# Substitutions in a minibinder against TerB

The target was the tellurite resistance protein TerB, possibly a single domain of it.

Target sequence: MEDTDLVASLIPAIEQQLESPETPFVKKTYERLMKDEETDEEDVLYMMAICLADESNRMFIDKRDFDIARYKELLDALPEIPQG

Starting binder sequence: HLTPRQRARRRGAERFFDIFEVALLDMVADIMRELGIDPEKVPPETKERLRQILKRPAVELLVKFLDSDEPATWRDFMEELRAIMKEAVKRVF

Predicted structure:
Amino acid sequence: MEDTDLVASLIPAIEQQLESPETPFVKKTYERLMKDEETDEEDVLYMMAICLADESNRMFIDKRDFDIARYKELLDALPEIPQG
Amino acid sequence: HLTPRQRARRRGAERFFDIFEVALLDMVADIMRELGIDPEKVPPETKERLRQILKRPAVELLVKFLDSDEPATWRDFMEELRAIMKEAVKRVF
Repeated sequence: MEDTDLVASLIPAIEQQLESPETPFVKKTYERLMKDEETDEEDVLYMMAICLADESNRMFIDKRDFDIARYKELLDALPEIPQG
Repeated sequence: HLTPRQRARRRGAERFFDIFEVALLDMVADIMRELGIDPEKVPPETKERLRQILKRPAVELLVKFLDSDEPATWRDFMEELRAIMKEAVKRVF
């Protein structure tokens, strides 16, 4: 229904993952990207949400479970945005 | 009777929702606002009831999507999930 921002709707999930011991690689990516003082936190969170959305969408396209290893690989490639 | 594959699918769906719990609760709050309910005035025990009411239907919806041969996207899933959330809010309030 809302076209505009399924990615932005995932930002609360990124924020949860920053505090989760189950996803330590999420906080590591956030800290790595925030070392560049010219980078806005909102842009960092949005880029990370793009990665989460990409793997979430791939899960439905390929009819498979969420792939944590792929999600980590997408985050490790930031600031390069996944092409889908 | 569930096959081992079907059991693994349900476990994967449950783990997925553990990751997304806060985003889902934020979505419920948005639905409350659309229906004229102030989420800040909802008692914690009512929020917990909604969470428990939604837990199983959310898992079942994800399993349905992943086990179906029909093409689907994240957007398709979120639209159906939102409808389920809206009905749960209406039932409680």

All structures and binding changes described here were computed predictions, not laboratory measurements.

## The faces meeting target Phe60 and Leu10

With W74F, the binder's predicted affinity climbed sharply. Trp74, in binder helix 3, had rested against target Leu6, Leu10, Ser56, Asn57 and Phe60, with a backbone hydrogen bond to Asn57. Phe74 kept all of these, and neighbouring binder Arg75 gained a hydrogen bond to the backbone of target Thr4. The contacts hardly explained so large a gain, though the smaller ring may have fitted this partly hydrophobic site more comfortably. This mutant became the baseline.

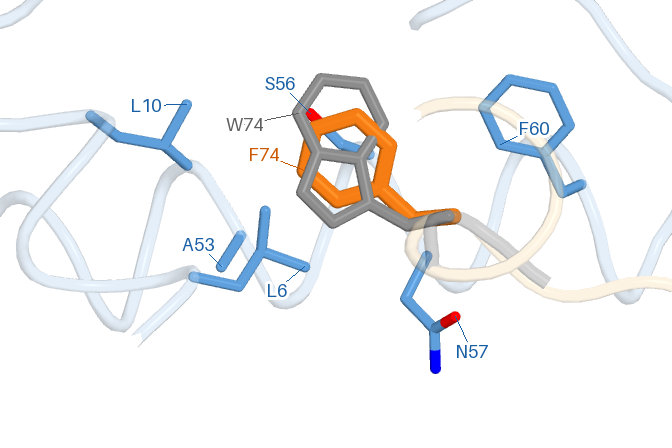
W74F, with the old side chain in gray, the new one in orange, and target residues including Leu6, Leu10, Asn57 and Phe60 in blue. Here and below, any dashes link polar atoms that lie close in one sampled model; the text follows the consensus of the predictions, so the two can differ.

The sequence containing E70W was predicted to bind far more loosely. Binder Glu70, in the loop before helix 3, had made a backbone hydrogen bond to target Lys63. The mutant could not be placed reliably on the target, so its contacts were unknown. Possibly the loop could not accommodate a bulky indole. Glu70 stayed.

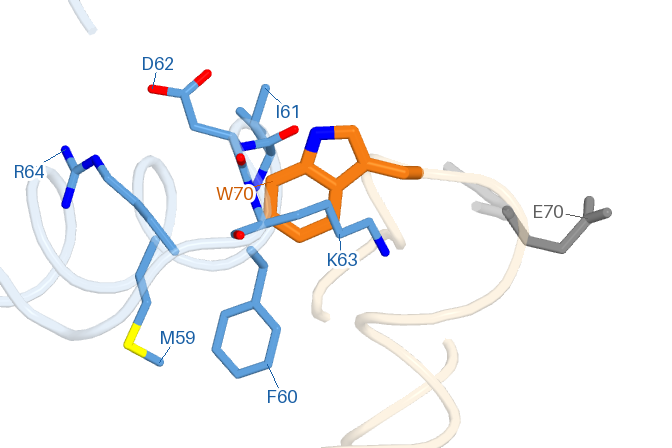
E70W laid onto the earlier design's pose, beside target Met59 through Arg64.

The F77W mutant's modelled binding paralleled the baseline. Either ring at this helix 3 position lay against target Phe60. Binder Arg15 gained a salt bridge to target Asp65 and binder Phe16 reached target Ser56 and Phe60, while binder Val22 lost its backbone hydrogen bond to target Gln16. These shifts brought no net benefit, and Phe77 was kept.

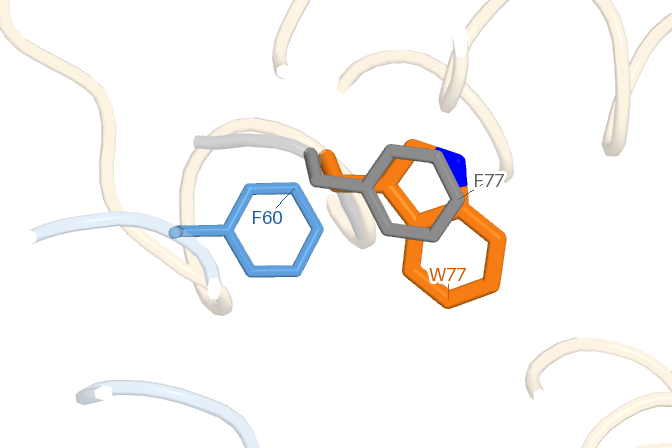
F77W next to target Phe60.

The A23W mutant, built from the baseline, was the weaker binder in the prediction. Ala23, in binder helix 1, had only grazed target Ser9, Pro12 and Ala13. Tryptophan pressed against target Ser9 and Leu10 and hydrogen-bonded to Ser9. Binder Leu62 also reached target Met59, but binder Val22 lost its backbone bond to target Gln16. The large ring may have displaced the helix, and it was not adopted.

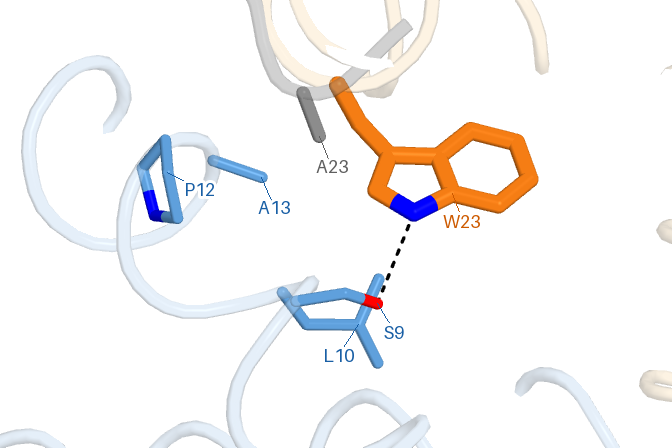
A23W among target Ser9, Leu10, Pro12 and Ala13.

## Helix 2 and its neighbouring helices

When L62A and F65L were made together, predicted affinity rose. Both positions lay in binder helix 2, against target Phe60. Ala62 now only brushed that ring, whereas Leu65 retained the packing and a backbone hydrogen bond to target Lys63.

Binder Arg9 gained a hydrogen bond to the target Lys63 backbone, binder Arg15 a salt bridge to target Asp65, and binder Phe16 contact with target Ser56. The bonds from binder Val22 and Arg75 to target Gln16 and Thr4, respectively, disappeared. Less bulk around Phe60 may have let helix 1 settle differently, but this mutant could not separate the two substitutions. Both entered the baseline.

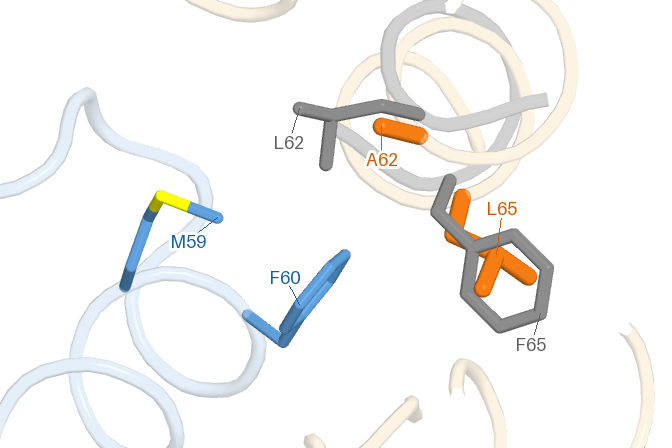
L62A and F65L beside target Met59 and Phe60.

The sequence containing A29E bound with essentially unchanged tightness in the model. Neither side chain at this helix 1 position made a consistent target contact, which probably explained why the added charge mattered little. Ala29 remained.

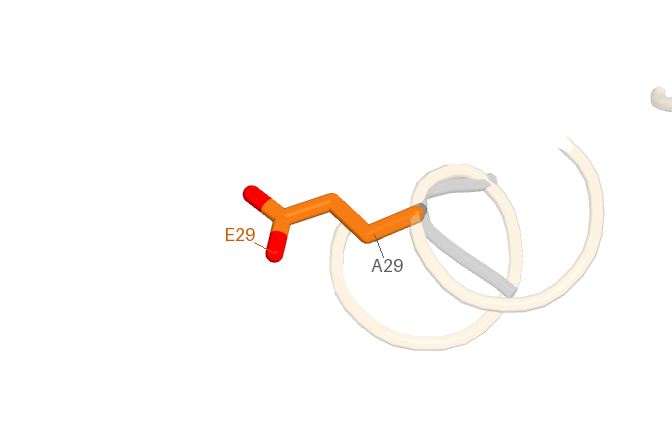
A29E, with no target residue close enough to be drawn.

The mutant combining R9H and R75K underperformed the baseline in predicted binding. In binder helix 1, Arg9 had formed a salt bridge with target Asp65 and a hydrogen bond to the target Lys63 backbone. The shorter, mostly neutral histidine scarcely reached Lys63. In helix 3, Lys75 traded arginine's packing against target Leu6 for a salt bridge to target Asp3 and a bond to the target Met1 backbone. Either substitution could have been responsible, and both were dropped.

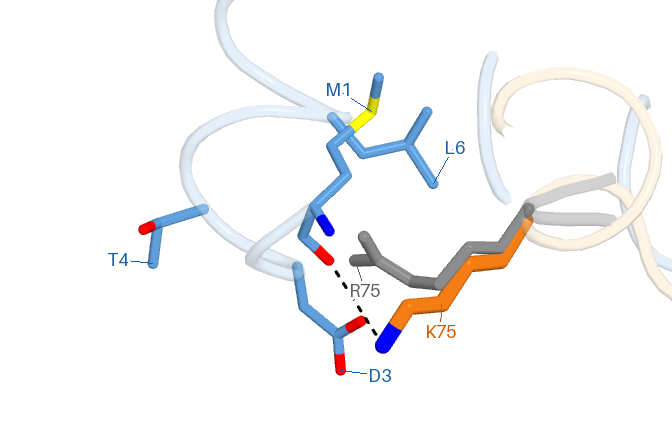
R75K near target Met1, Asp3, Thr4 and Leu6.

Built from the baseline, the F20V mutant was predicted to be the stronger binder. Phe20, in binder helix 1, had lain against target Leu10 and Leu52, while valine made only slight contact with Leu10. Binder Val22 now met target Ala13 and binder Ala23 met target Leu10, although binder Phe74 lost contact with target Ala53. Removing the ring plausibly let the next helical turn sit closer to the target. F20V was carried forward.

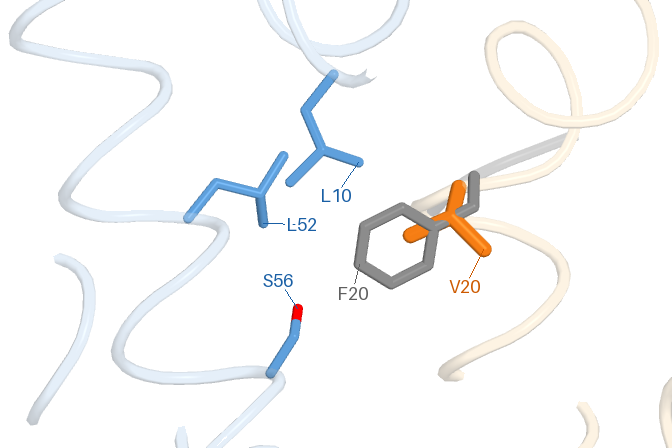
F20V facing target Leu10, Leu52 and Ser56.

## Around the target loop from Lys63 to Phe66

With S68Y, computed affinity was preserved. Serine and tyrosine at this binder loop position made the same backbone hydrogen bond to target Lys63. The ring found no packing partner, so it apparently had little to add. The baseline kept Ser68.

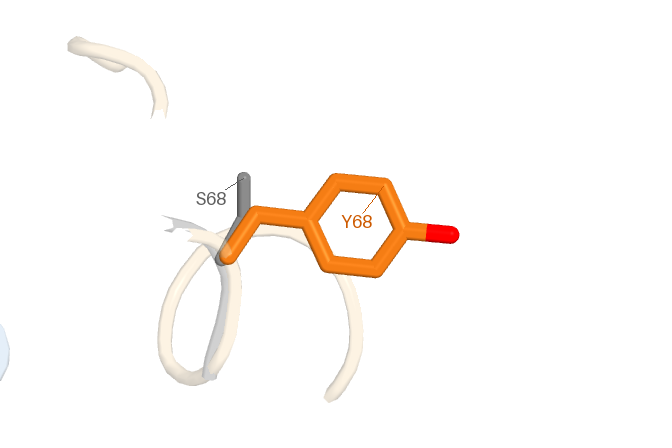
S68Y, with no target residue near enough to be shown.

The sequence containing R15K was expected to bind about as tightly as the baseline. Arg15, in binder helix 1, had formed a salt bridge with target Asp65, whereas lysine held no lasting contact. The bridge seemed dispensable, as charge pairs exposed to water often are. The substitution was not taken up.

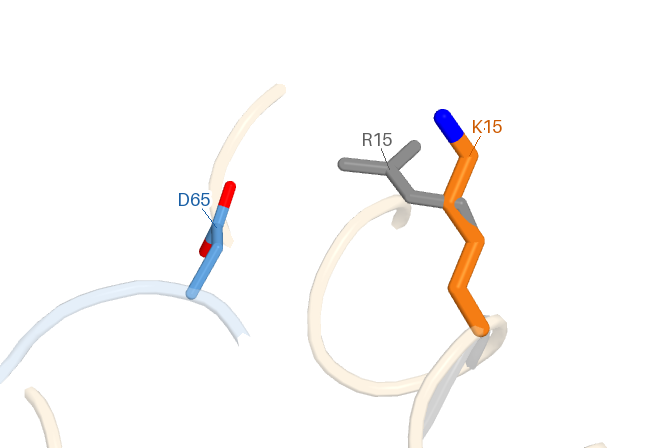
R15K beside target Asp65.

The G12A mutant's predicted binding matched the baseline. Gly12, in binder helix 1, had skimmed target Asp65, and alanine's methyl group now rested against it. A small nonpolar contact with a charged residue presumably offered little, and Gly12 stayed.

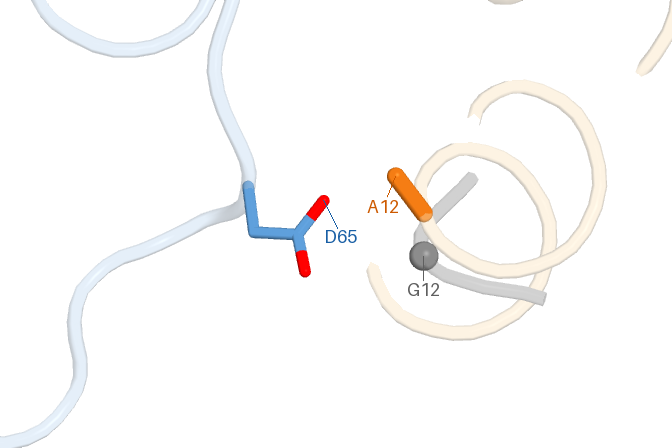
G12A next to target Asp65.

The mutant built with I19A and T73Q was by far the weaker binder in the model. Ile19, in binder helix 1, had packed against target Phe66. Alanine lost that contact and instead made a backbone hydrogen bond to target Gln17. At binder loop position 73, threonine and glutamine both lightly touched target Asn57, Phe60 and Ile61.

Binder Val20 gained packing with target Leu10, but binder Val22 left target Ala13, and binder Arg75 lost its bond to target Glu2 and its packing with Asp3. Losing the hydrophobic contact at Phe66 was a plausible cause, although neither substitution was tested alone. Both were rejected.

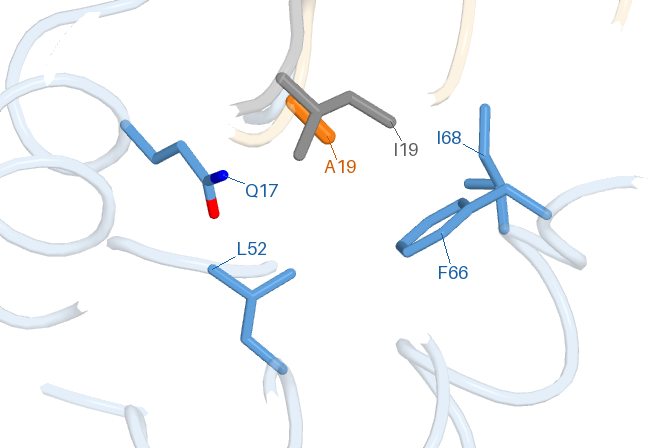
I19A among target Gln17, Leu52, Phe66 and Ile68.

## The target's amino terminus and the binder loop

Where E79L was made, predicted affinity held steady. Glu79, in binder helix 3, had hydrogen-bonded to the backbone of target Met1. Leucine leaned on target Glu2 instead, and binder Arg75 lost its packing and salt bridge with target Asp3. Polar contacts at this possibly mobile chain end appeared to count for little. Glu79 was retained.

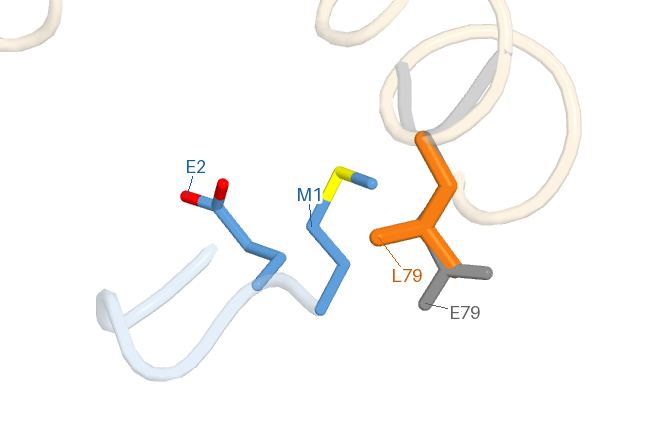
E79L near target Met1 and Glu2.

The sequence containing M78H bound with similar computed tightness. Histidine took over methionine's contact from binder helix 3 to target Leu6, while binder Arg75 lost its bond to the target Glu2 backbone. The site seemed to tolerate a more polar side chain that still covered Leu6. Met78 stayed.

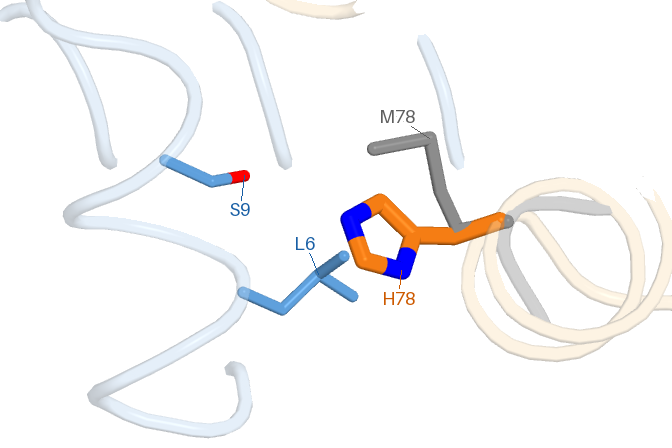
M78H beside target Leu6 and Ser9.

The mutant carrying A72G and E79K paralleled the baseline in modelled binding. At binder loop position 72, alanine and glycine both made only glancing contact with target Phe60, Ile61 and Lys63. In helix 3, Lys79 gave up the bond to target Met1 and found no regular partner. Binder Arg75 also lost its bond to target Glu2 and its packing with Asp3, again suggesting an undemanding edge of the interface. Neither substitution was kept.

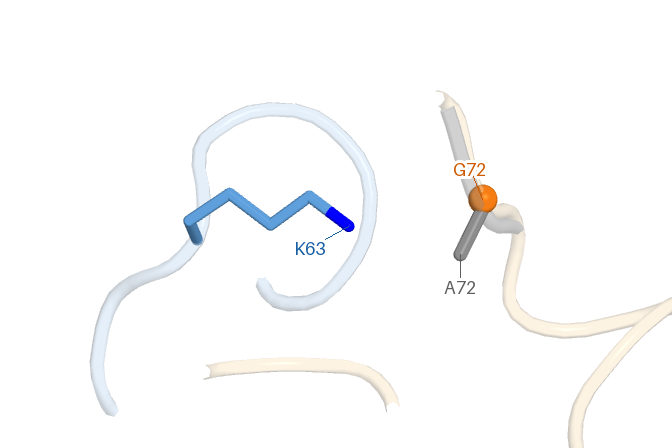
A72G near target Lys63.

The A72F mutant, made from the baseline, was predicted to be neither stronger nor weaker. Even with a phenyl ring, this binder loop residue only skirted target Phe60, Ile61 and Lys63, apparently finding no pocket. Binder Val22 lost contact with target Ala13. Ala72 remained.

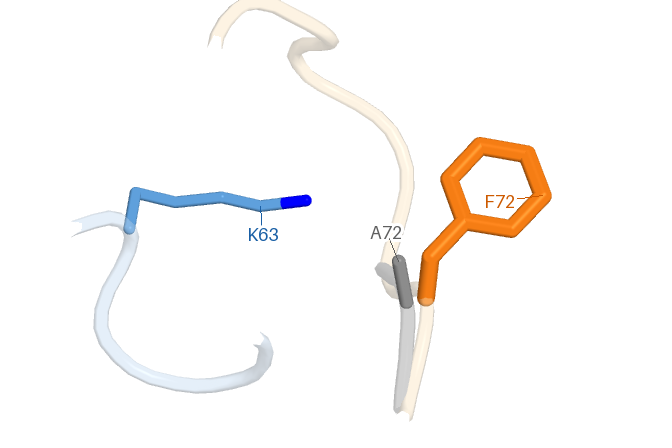
A72F near target Lys63.

## The patch around target Met59, Phe60 and Lys63

With L65F, which restored the starting residue in binder helix 2, predicted affinity was preserved. Both residues lay against target Phe60 and made the backbone bond to target Lys63. Binder Ala62, which by now also packed against Phe60, lost that contact. This reversal suggested that L62A had supplied the earlier paired gain, although F20V had since changed the background. Leu65 was kept.

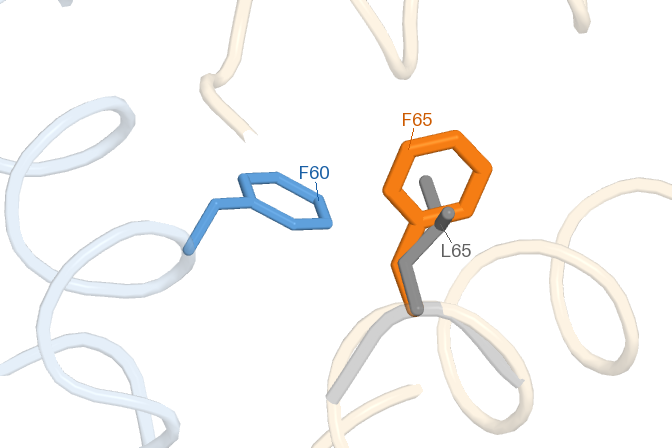
L65F against target Phe60.

The sequence containing E70A was computed to bind about as tightly as the baseline. Alanine preserved the binder loop's backbone hydrogen bond to target Lys63. The acidic side chain therefore seemed unnecessary, and the E70W result more likely reflected added bulk than lost charge. The baseline was unchanged.

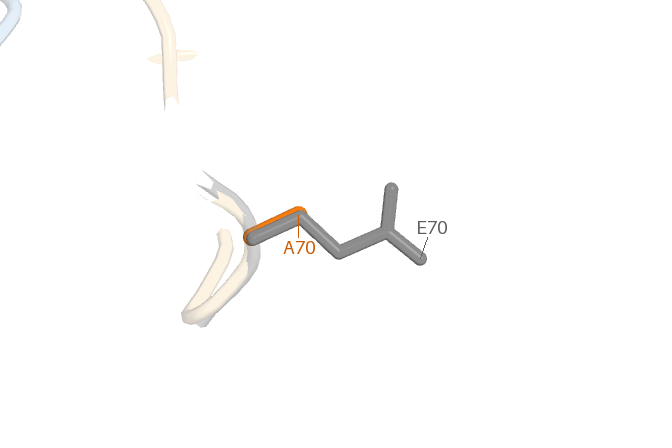
E70A, with no target residue close enough to appear.

The F16M mutant's predicted binding fell far short of the baseline. Phe16, in binder helix 1, had nestled among target Ser56, Met59, Phe60 and Phe66, and methionine reached only Met59 and Phe60. Binder Val20 gained packing with target Leu10, while binder Val22 left target Ala13 and binder Arg75 lost its bond to target Glu2. A flexible chain probably could not replace a broad, rigid ring in this aromatic patch. Phe16 was retained.

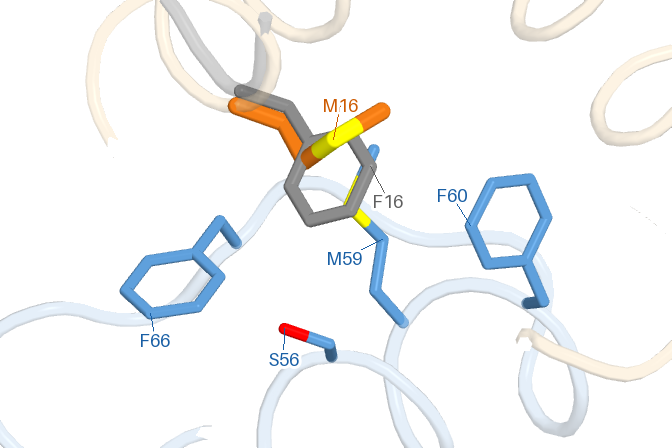
F16M among target Ser56, Met59, Phe60 and Phe66.

## The whole interface

The best design was the baseline established by F20V, which also carried W74F, L62A and F65L. It was predicted to bind far better than the starting binder, and its interface was modelled with confidence.

Final binder sequence: HLTPRQRARRRGAERFFDIVEVALLDMVADIMRELGIDPEKVPPETKERLRQILKRPAVELAVKLLDSDEPATFRDFMEELRAIMKEAVKRVF

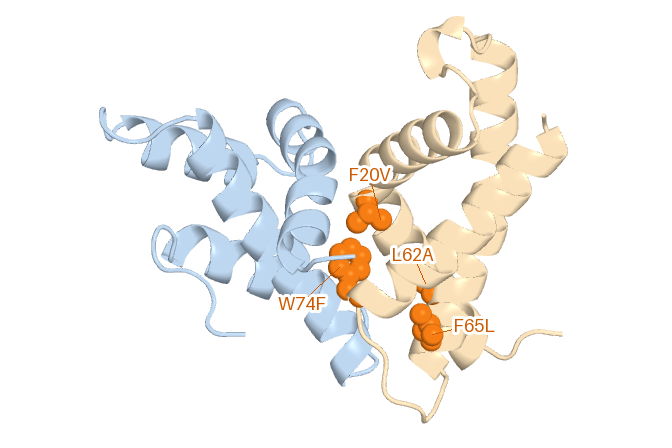
The final complex, with the target in pale blue, the binder in pale orange, and the side chains changed by F20V, L62A, F65L and W74F as orange spheres.

The predictions favored well-fitted hydrophobic side chains over the target surface formed by Leu6, Leu10, Met59, Phe60 and Phe66. On the binder, they preferred phenylalanine to methionine at position 16 and to tryptophan at 74. They favored small residues nearby: valine at 20, alanine at 23 and probably alanine at 62. Binder Ile19 against target Phe66 looked worth keeping, as did binder Arg9 and Arg75, though that evidence came only from paired substitutions.

Other binder positions allowed a choice. Leucine or phenylalanine served at 65, phenylalanine or tryptophan at 77, and methionine or histidine at 78. Positions 65, 68 and 70 held target Lys63 through backbone hydrogen bonds that survived several side-chain changes, and the substitutions tried at 12, 15, 29, 72 and 79 made little difference.

The predictions disfavored tryptophan at binder positions 23 and 70 and the loss of the ring at 16. Overall, they favored keeping target Phe60 and Phe66 covered while avoiding extra bulk that might hold the binder's helices away from the surface.